Biochemist: The target is 50S ribosomal protein L29 from the Microgenomates group: MATSKTKSNTSANITELNKELTKINQELQATRLDIKAGVQSNTNAHKPLKRKKAQLIYQIHQLTKQTKK

The starting antibody Fv is: VH: QVQLVQSGAEVKKPGASVKVSCKASGYTFTEDFMHWVRQAPGQGLEWMGTIWPNVGLTNYAQKFQGRVSMTRDTSTSTVYMELSSLRYEDTAVYYCARQELLSDLSSGGRLRYGDEYWGQGTLVTVSS VL: QSVLTQPASVSGSPGQSITISCTGTSSNIGGGDAVSWYQQHPGKAPKLMIYEDSERASGVSSRFSGSKSGNTASLTISGLQAEDEADYYCFSHALFDDAVFGGGTKLTVL

Structure prediction before any mutation:
């Protein structure tokens, strides 16, 4: 039960983190286009998204290592 | 030792598509990134995009957005790059490059890029 | 896509030191993106020389060193040898994000 539940939670966590990463990546691309087009006046609006993207990548990488035996 | 073996040279007509493969060995395929880089004859290096095989996530250079598709098959440890609507200027050598990821052990829990290993290159010629 | 600015060519004599510059913007190099350097001999795939601004890749001579300040990265080659004659590219990237090569520099050893 516990080991099976742990494996399932880890796989589900990677799946959910990948969904979040995909959304952040799309939002980052859109924000950069808005900055380039002048629609977004804050030319640093992309930086918080970039930071969150890096955090998600780190989390997924760590969880991927945990699922390897 | 890391090895990246790419598919053979291709000749295509304008308007066609090409799909280049890159088979990886010697490392954990899903843990590292794979870049695609091309070089037209007599020209410099051009980054096309990156795929992360564990989740299939891609990041494409804006120039290729809409024409490039990067995929992987984890069961064969192979990545693919497909470029559509080929033009004469797409004639180039196409490289895959494995990007090692390094963990920061001291603080912050950051990933950094490490060493790289490059495939042998695949010449794609677009000709009538 | 944006190109990092490198001189088209540099030259030096055997035994000299030379520096190749790579200038970007606050959105890439100046924003803290990591810089890599590649050496490419004719007909060959590029070879990674420097990564993370100043770290030498495996097997790379200590004659090669990298640095970064502001919007500019630099590759310095000391004790020039004939085999150093090649094209050199800088590359700016953040983790799984947009990346860009410089235009390349042809190094001639006279």
């Amino acid at each position: 039960m516990a080991t099976s539940k742990t494996k399932s939670n880890t796989s589900a966590n990677i799946t959910e983190l990948n969904k979040e990463l995909t959304k952040i990546n799309q939002e980052l691309q859109a924000t950069r286009l808005d900055i380039k087009a002048g629609v977004q006046s804050n030319t640093n609006a992309h930086k918080p998204l970039k930071r969150k993207k890096a955090q998600l990548i780190y989390q997924i990488h760590q969880l991927t290592k945990q699922t390897k035996k | 030792q890391v090895q990246l073996v790419q598919s053979g040279a291709e000749v295509k007509k304008p308007g066609a598509s090409v799909k280049v493969s890159c088979k990886a060995s010697g490392y954990t395929f899903t843990e590292d990134f794979m870049h695609w880089v091309r070089q037209a004859p007599g020209q410099g290096l051009e980054w096309m995009g990156t795929i992360w095989p564990n989740v299939g996530l891609t990041n494409y250079a804006q120039k290729f957005q809409g024409r490039v598709s990067m995929t992987r098959d984890t069961s064969t440890s192979t990545v693919y790059m497909e470029l559509s609507s080929l033009r004469y200027e797409d004639t180039a050598v196409y490289y895959c490059a494995r990007q090692e990821l390094l963990s920061d052990l001291s603080s912050g829990g950051r990933l950094r890029y490490g060493d790289e290993y490059w495939g042998q290159g695949t010449l794609v010629t677009v000709s009538s | 896509q944006s190109v990092l600015t490198q001189p088209a060519s540099v030259s030096g004599s055997p035994g000299q030191s030379i520096t190749i510059s790579c200038t970007g913007t606050s959105s890439n190099i100046g924003g803290g993106d990591a810089v890599s350097w590649y050496q490419q001999h004719p007909g060959k795939a590029p070879k990674l020389m420097i990564y993370e601004d100043s770290e030498r890749a495996s097997g790379v001579s200590s004659r090669f060193s990298g640095s970064k300040s502001g919007n500019t990265a630099s590759l310095t080659i000391s004790g020039l040898q004939a085999e150093d004659e090649a094209d050199y590219y800088c590359f700016s990237h953040a983790l799984f994000d947009d990346a860009v090569f410089g235009g390349g520099t042809k190094l001639t050893v006279l």

Structural biologist: Every structure and binding outcome here comes from computation rather than experiment.

Biochemist: Numbering each chain sequentially, what does heavy-chain W52N in CDR-H2 do?

Structural biologist: It is predicted to weaken binding greatly. The tryptophan lies against target Leu21, Ile57 and Ile60, whereas the asparagine mutant has no reliable pose. A small polar group probably cannot cover that hydrophobic patch.

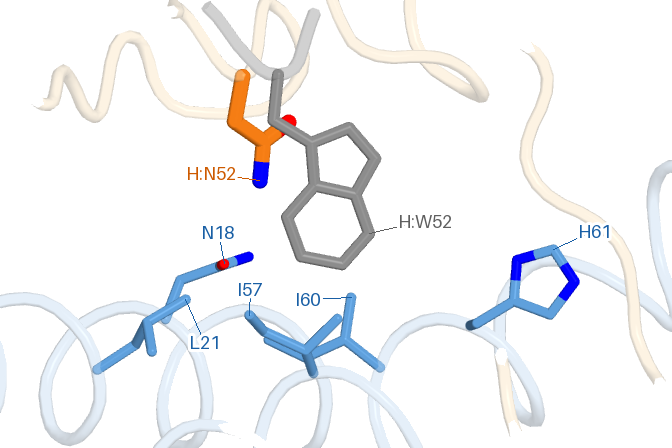
Heavy-chain W52N near target Leu21, Ile57 and Ile60, with the old side chain gray, the new one orange and target residues blue. In every panel, a dashed line is a polar contact in that particular model; a bond that most other predictions lack is treated as absent in the text.

Biochemist: And heavy-chain G109N, in CDR-H3?

Structural biologist: The modelled interaction is about as strong as before. The glycine grazes target Tyr58, while the asparagine meets target Ile57 in a different pose. That brings no clear advantage, so the starting design remains the current lead.

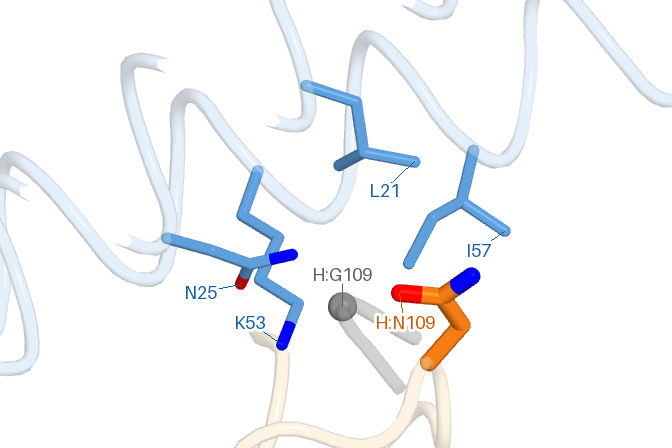
Heavy-chain G109N near target Leu21, Asn25, Lys53 and Ile57, with the old binder overlaid on the new pose.

Biochemist: What about light-chain S27D/D98E, in CDR-L1 and CDR-L3?

Structural biologist: Predicted binding hardly changes. Position 27 loses a faint contact with target Lys50, and the longer acid at 98 only brushes target Arg32 instead of forming a salt bridge. That bridge may be dispensable.

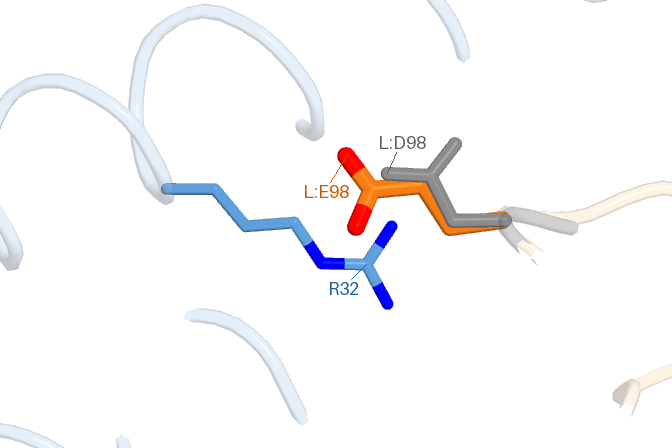
Light-chain D98E beside target Arg32.

Biochemist: How does heavy-chain L101V fare in CDR-H3?

Structural biologist: It is expected to bind much like the current lead. Either side chain just skims target His61, so shortening it plausibly costs little. Elsewhere, heavy-chain Glu31 gains a backbone hydrogen bond with that histidine, while CDR-L3 loses some packing.

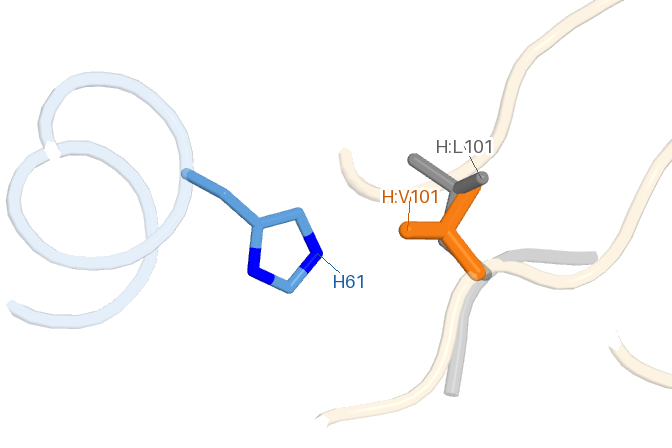
Heavy-chain L101V beside target His61.

Biochemist: What happens with heavy-chain N54L, in CDR-H2?

Structural biologist: The modelled interaction gets stronger, making this the current lead. A hydrogen bond to target Thr64 gives way to slight contact with target Ile60 and Thr64, and heavy-chain Thr28 stops packing against target Lys68. Leucine may suit the edge of the hydrophobic patch, though these contacts alone don't explain the gain.

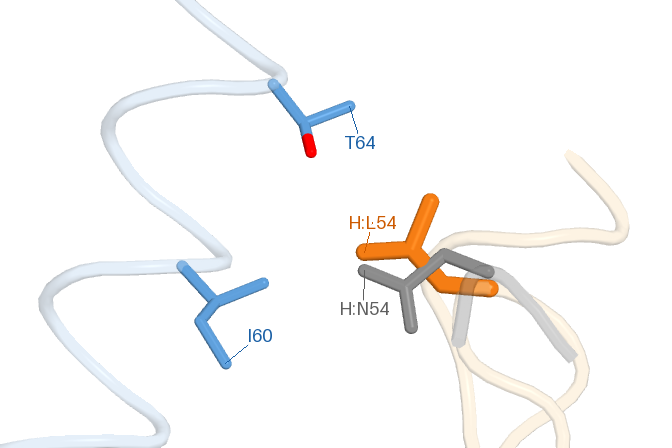
Heavy-chain N54L near target Ile60 and Thr64.

Biochemist: And heavy-chain E31K with light-chain G31D, in CDR-H1 and CDR-L1?

Structural biologist: The pair is predicted to strengthen binding and joins the current lead. The glycine has no lasting contact, but the aspartate rests against target Lys47 and forms salt bridges with target Lys50 and Arg51. The glutamate sits against target Thr64, whereas the lysine only grazes target His61, Thr64 and Lys65. Heavy-chain Ser103 also gains a hydrogen bond to that Lys65. An acid facing a basic cluster is an appealing explanation, but neither swap is tested alone.

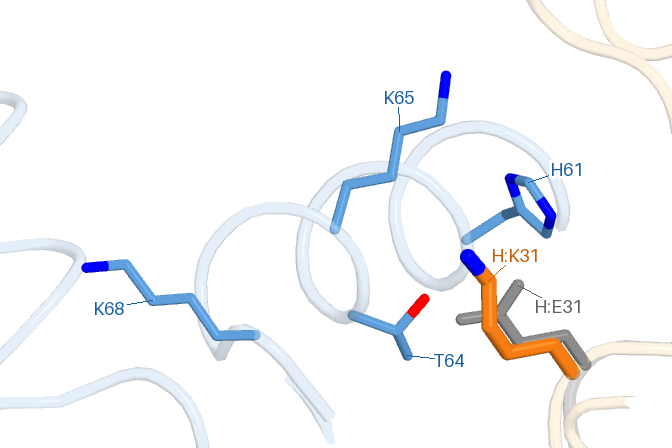
Heavy-chain E31K near target His61, Thr64, Lys65 and Lys68.

Biochemist: What does light-chain D97E do in CDR-L3?

Structural biologist: This swap is computed to be unfavorable. In the current lead, the aspartate bridges target Arg32 and Lys53. Glutamate keeps the arginine and touches target Leu28, but loses the lysine. With charge unchanged, the extra length probably spoils the geometry.

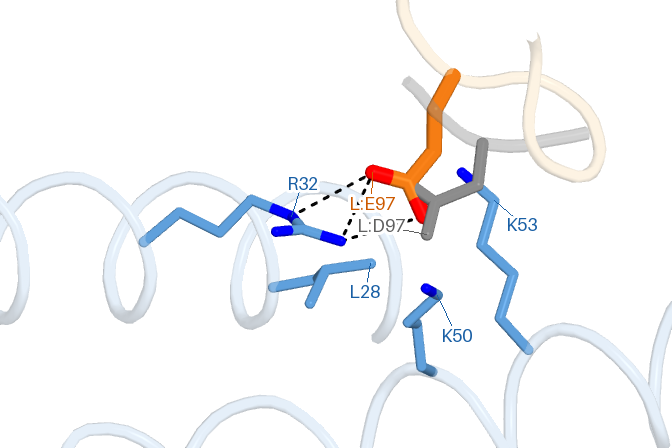
Light-chain D97E among target Leu28, Arg32, Lys50 and Lys53.

Biochemist: How about heavy-chain F33Q, in CDR-H1, with light-chain D98Q?

Structural biologist: Together they leave predicted binding about level. The phenylalanine's slight contact with target Ile57 disappears, and the light-chain glutamine still lies against target Arg32 without the salt bridge. New CDR-H2 contacts with target Asn25 may offset the losses.

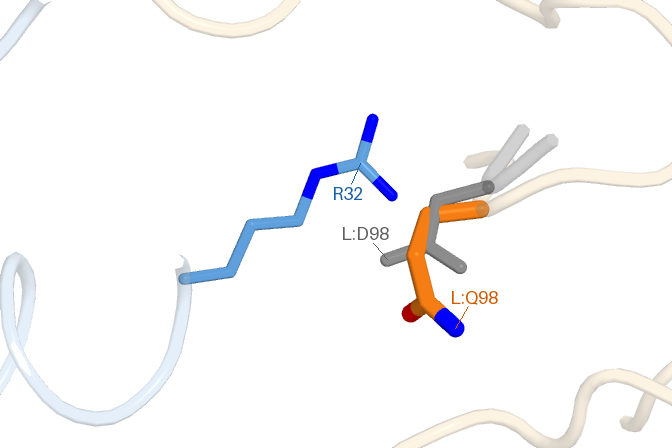
Light-chain D98Q beside target Arg32.

Biochemist: And light-chain D33S, in CDR-L1?

Structural biologist: That mutant is expected to be a much weaker binder. The aspartate forms a salt bridge with target Lys50, while serine holds no lasting contact. Light-chain Ser26 and Asp31 also lose contacts with target Lys47, suggesting that this charge helps seat the whole loop.

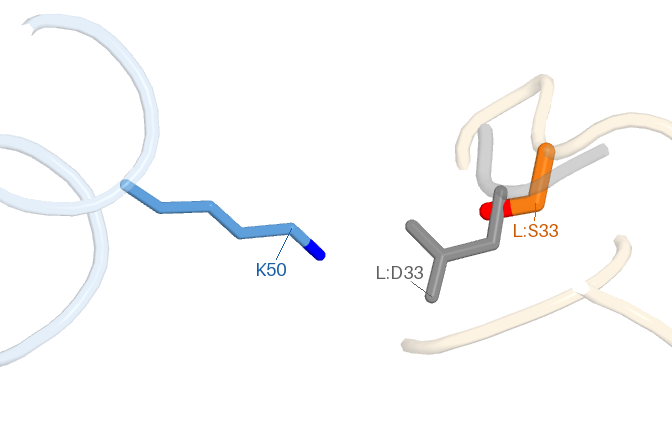
Light-chain D33S beside target Lys50.

Biochemist: What comes of heavy-chain N59E, in CDR-H2, with light-chain D31Q?

Structural biologist: The computed effect is roughly neutral. The light-chain glutamine gives up the bridges to target Lys50 and Arg51. However, heavy-chain position 59 goes from brushing target Gln29 and Lys53 to bridging that lysine, and light-chain Asp98 picks up target Lys50. These gains and losses may cancel.

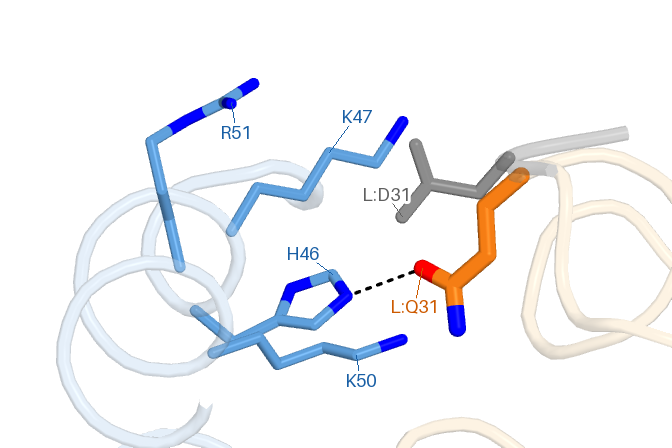
Light-chain D31Q near target His46, Lys47, Lys50 and Arg51.

Biochemist: And heavy-chain T58A, in CDR-H2, with light-chain D98Y?

Structural biologist: The modelled interaction holds about steady. Alanine drops the threonine's faint contact with target Asn25, which heavy-chain Asn59 now hydrogen-bonds. Tyrosine leans against target Arg32 with no salt bridge, again suggesting that light-chain position 98 needn't be charged.

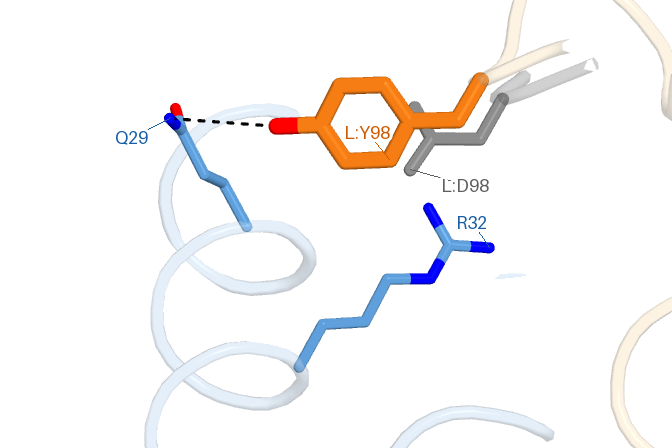
Light-chain D98Y near target Gln29 and Arg32.

Biochemist: What about light-chain D97S?

Structural biologist: It is predicted to weaken binding. Serine only skims target Arg32 and Lys53, where aspartate forms salt bridges with both. Taken with the glutamate result, this suggests that both charge and reach matter here.

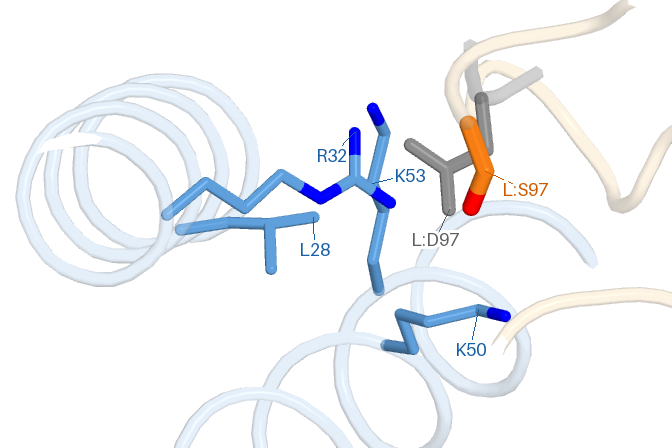
Light-chain D97S among target Leu28, Arg32, Lys50 and Lys53.

Biochemist: How does heavy-chain W52S do?

Structural biologist: The modelled interaction gets far weaker. As with asparagine, no dependable pose emerges. Serine presumably lacks the broad nonpolar surface that tryptophan lays across target Leu21, Ile57 and Ile60.

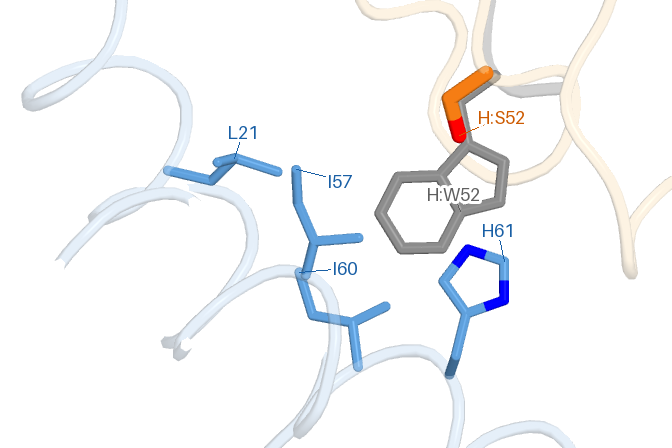
Heavy-chain W52S near target Leu21, Ile57, Ile60 and His61.

Biochemist: And light-chain D31Q/D97S together?

Structural biologist: The combination is computed to be highly unfavorable, and its pose is uncertain. It removes the acids that bridge target Lys50 and Arg51 from CDR-L1, and target Arg32 and Lys53 from CDR-L3. The drop exceeds that for D97S alone, so light-chain Asp31 probably contributes, at least when nothing compensates.

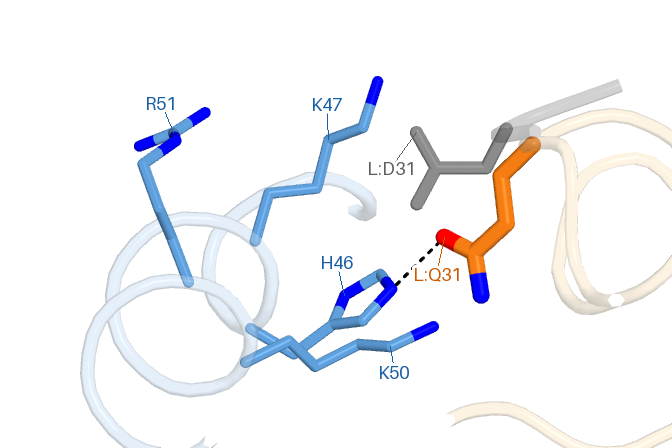
Light-chain D31Q near target His46, Lys47, Lys50 and Arg51.

Biochemist: What happens with heavy-chain T58P and light-chain D97F?

Structural biologist: Expect a far weaker binder, by the predictions. Phenylalanine contacts target Leu28, Arg32 and Lys50 but cannot replace the salt bridges, and light-chain Phe96 loses its backbone hydrogen bond to target Lys53. Proline loses the slight touch on target Asn25 and may strain CDR-H2, so either swap could contribute.

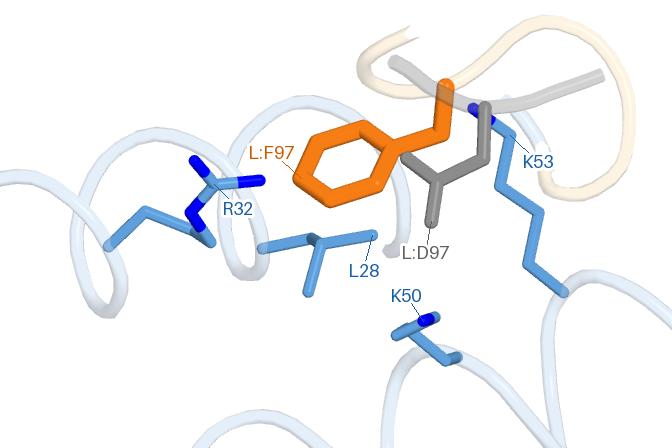
Light-chain D97F among target Leu28, Arg32, Lys50 and Lys53.

Biochemist: How about heavy-chain L101F with light-chain L95R, in CDR-H3 and CDR-L3?

Structural biologist: The modelled interaction gets weaker. Phenylalanine keeps contact with target His61 and adds Ile57, while heavy-chain Leu111 loses that histidine. The light-chain leucine nestles against target Ala54 and Ile57, but arginine hardly reaches the latter. A positive charge may suit this nonpolar spot among lysines poorly, though the swaps aren't separated.

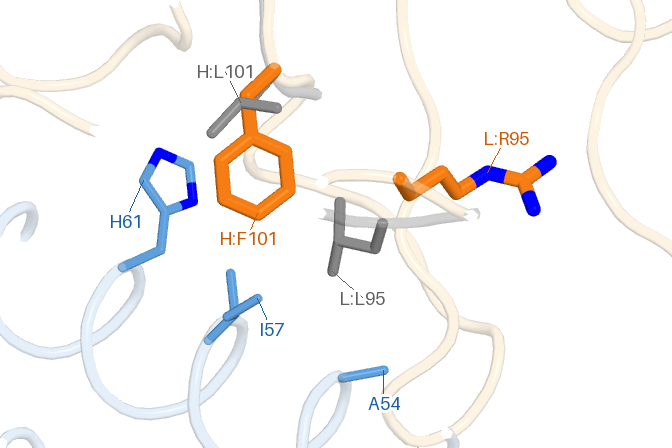
Heavy-chain L101F and light-chain L95R near target Ala54, Ile57 and His61.

Biochemist: And heavy-chain D104E with light-chain F96I, in those same loops?

Structural biologist: This pair is predicted to strengthen binding and is carried forward. The glutamate just reaches target Tyr58, where aspartate has no stable contact. Isoleucine merely brushes target Lys53, giving up the phenylalanine's backbone hydrogen bond there and its packing against target Lys53 and Ile57. Elsewhere, heavy-chain Lys31, Phe33 and Leu57 settle against target His61, Ile57 and Asn25, respectively, while other packing is lost. The contacts don't clearly explain the gain or credit either swap.

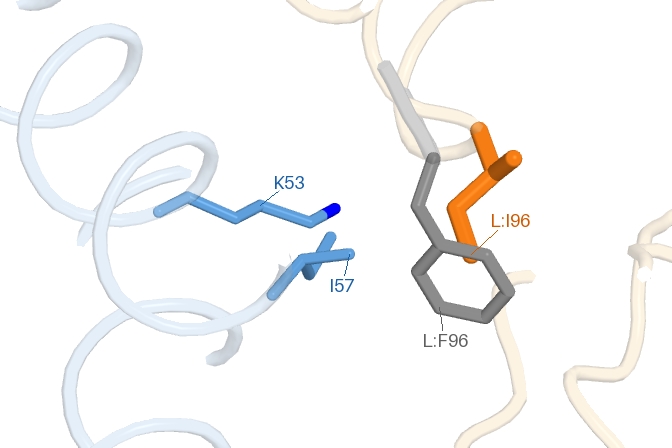
Light-chain F96I near target Lys53 and Ile57.

Biochemist: Which design comes out best overall?

Structural biologist: That one, carrying heavy-chain E31K/N54L/D104E and light-chain G31D/F96I. It is expected to be a much stronger binder than the start, with moderate confidence in the modelled interface. Its sequence is: VH: QVQLVQSGAEVKKPGASVKVSCKASGYTFTKDFMHWVRQAPGQGLEWMGTIWPLVGLTNYAQKFQGRVSMTRDTSTSTVYMELSSLRYEDTAVYYCARQELLSELSSGGRLRYGDEYWGQGTLVTVSS VL: QSVLTQPASVSGSPGQSITISCTGTSSNIGDGDAVSWYQQHPGKAPKLMIYEDSERASGVSSRFSGSKSGNTASLTISGLQAEDEADYYCFSHALIDDAVFGGGTKLTVL

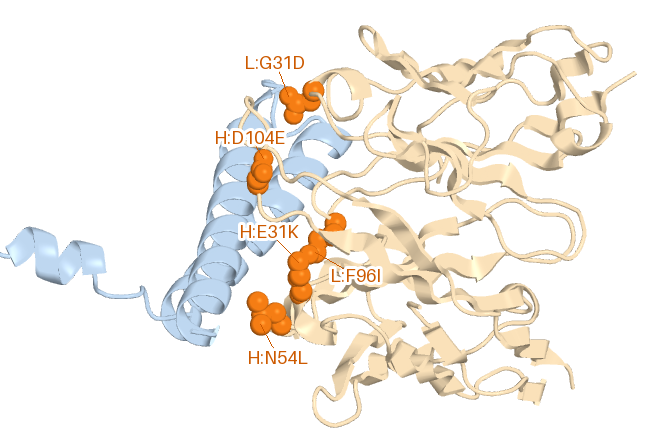
The final complex, with the target pale blue, the binder pale orange and side chains that differ from the start as orange spheres.

Biochemist: So what does this target want from a binder?

Structural biologist: The predictions favor nonpolar cover on its helices and well-placed acids facing its basic residues. Keep heavy-chain Trp52 over target Leu21, Ile57 and Ile60, with leucine at heavy-chain 54 beside target Thr64. Keep light-chain Asp33 facing target Lys50, and light-chain Asp97 between target Arg32 and Lys53. With less certainty, they favor light-chain Asp31 at the basic cluster and Leu95 against target Ala54. Light-chain position 98 appears tolerant, though it only changes in paired swaps.

Avoid small polar residues at heavy-chain 52, removing the charge at light-chain 33 or 97, and lengthening the acid at 97.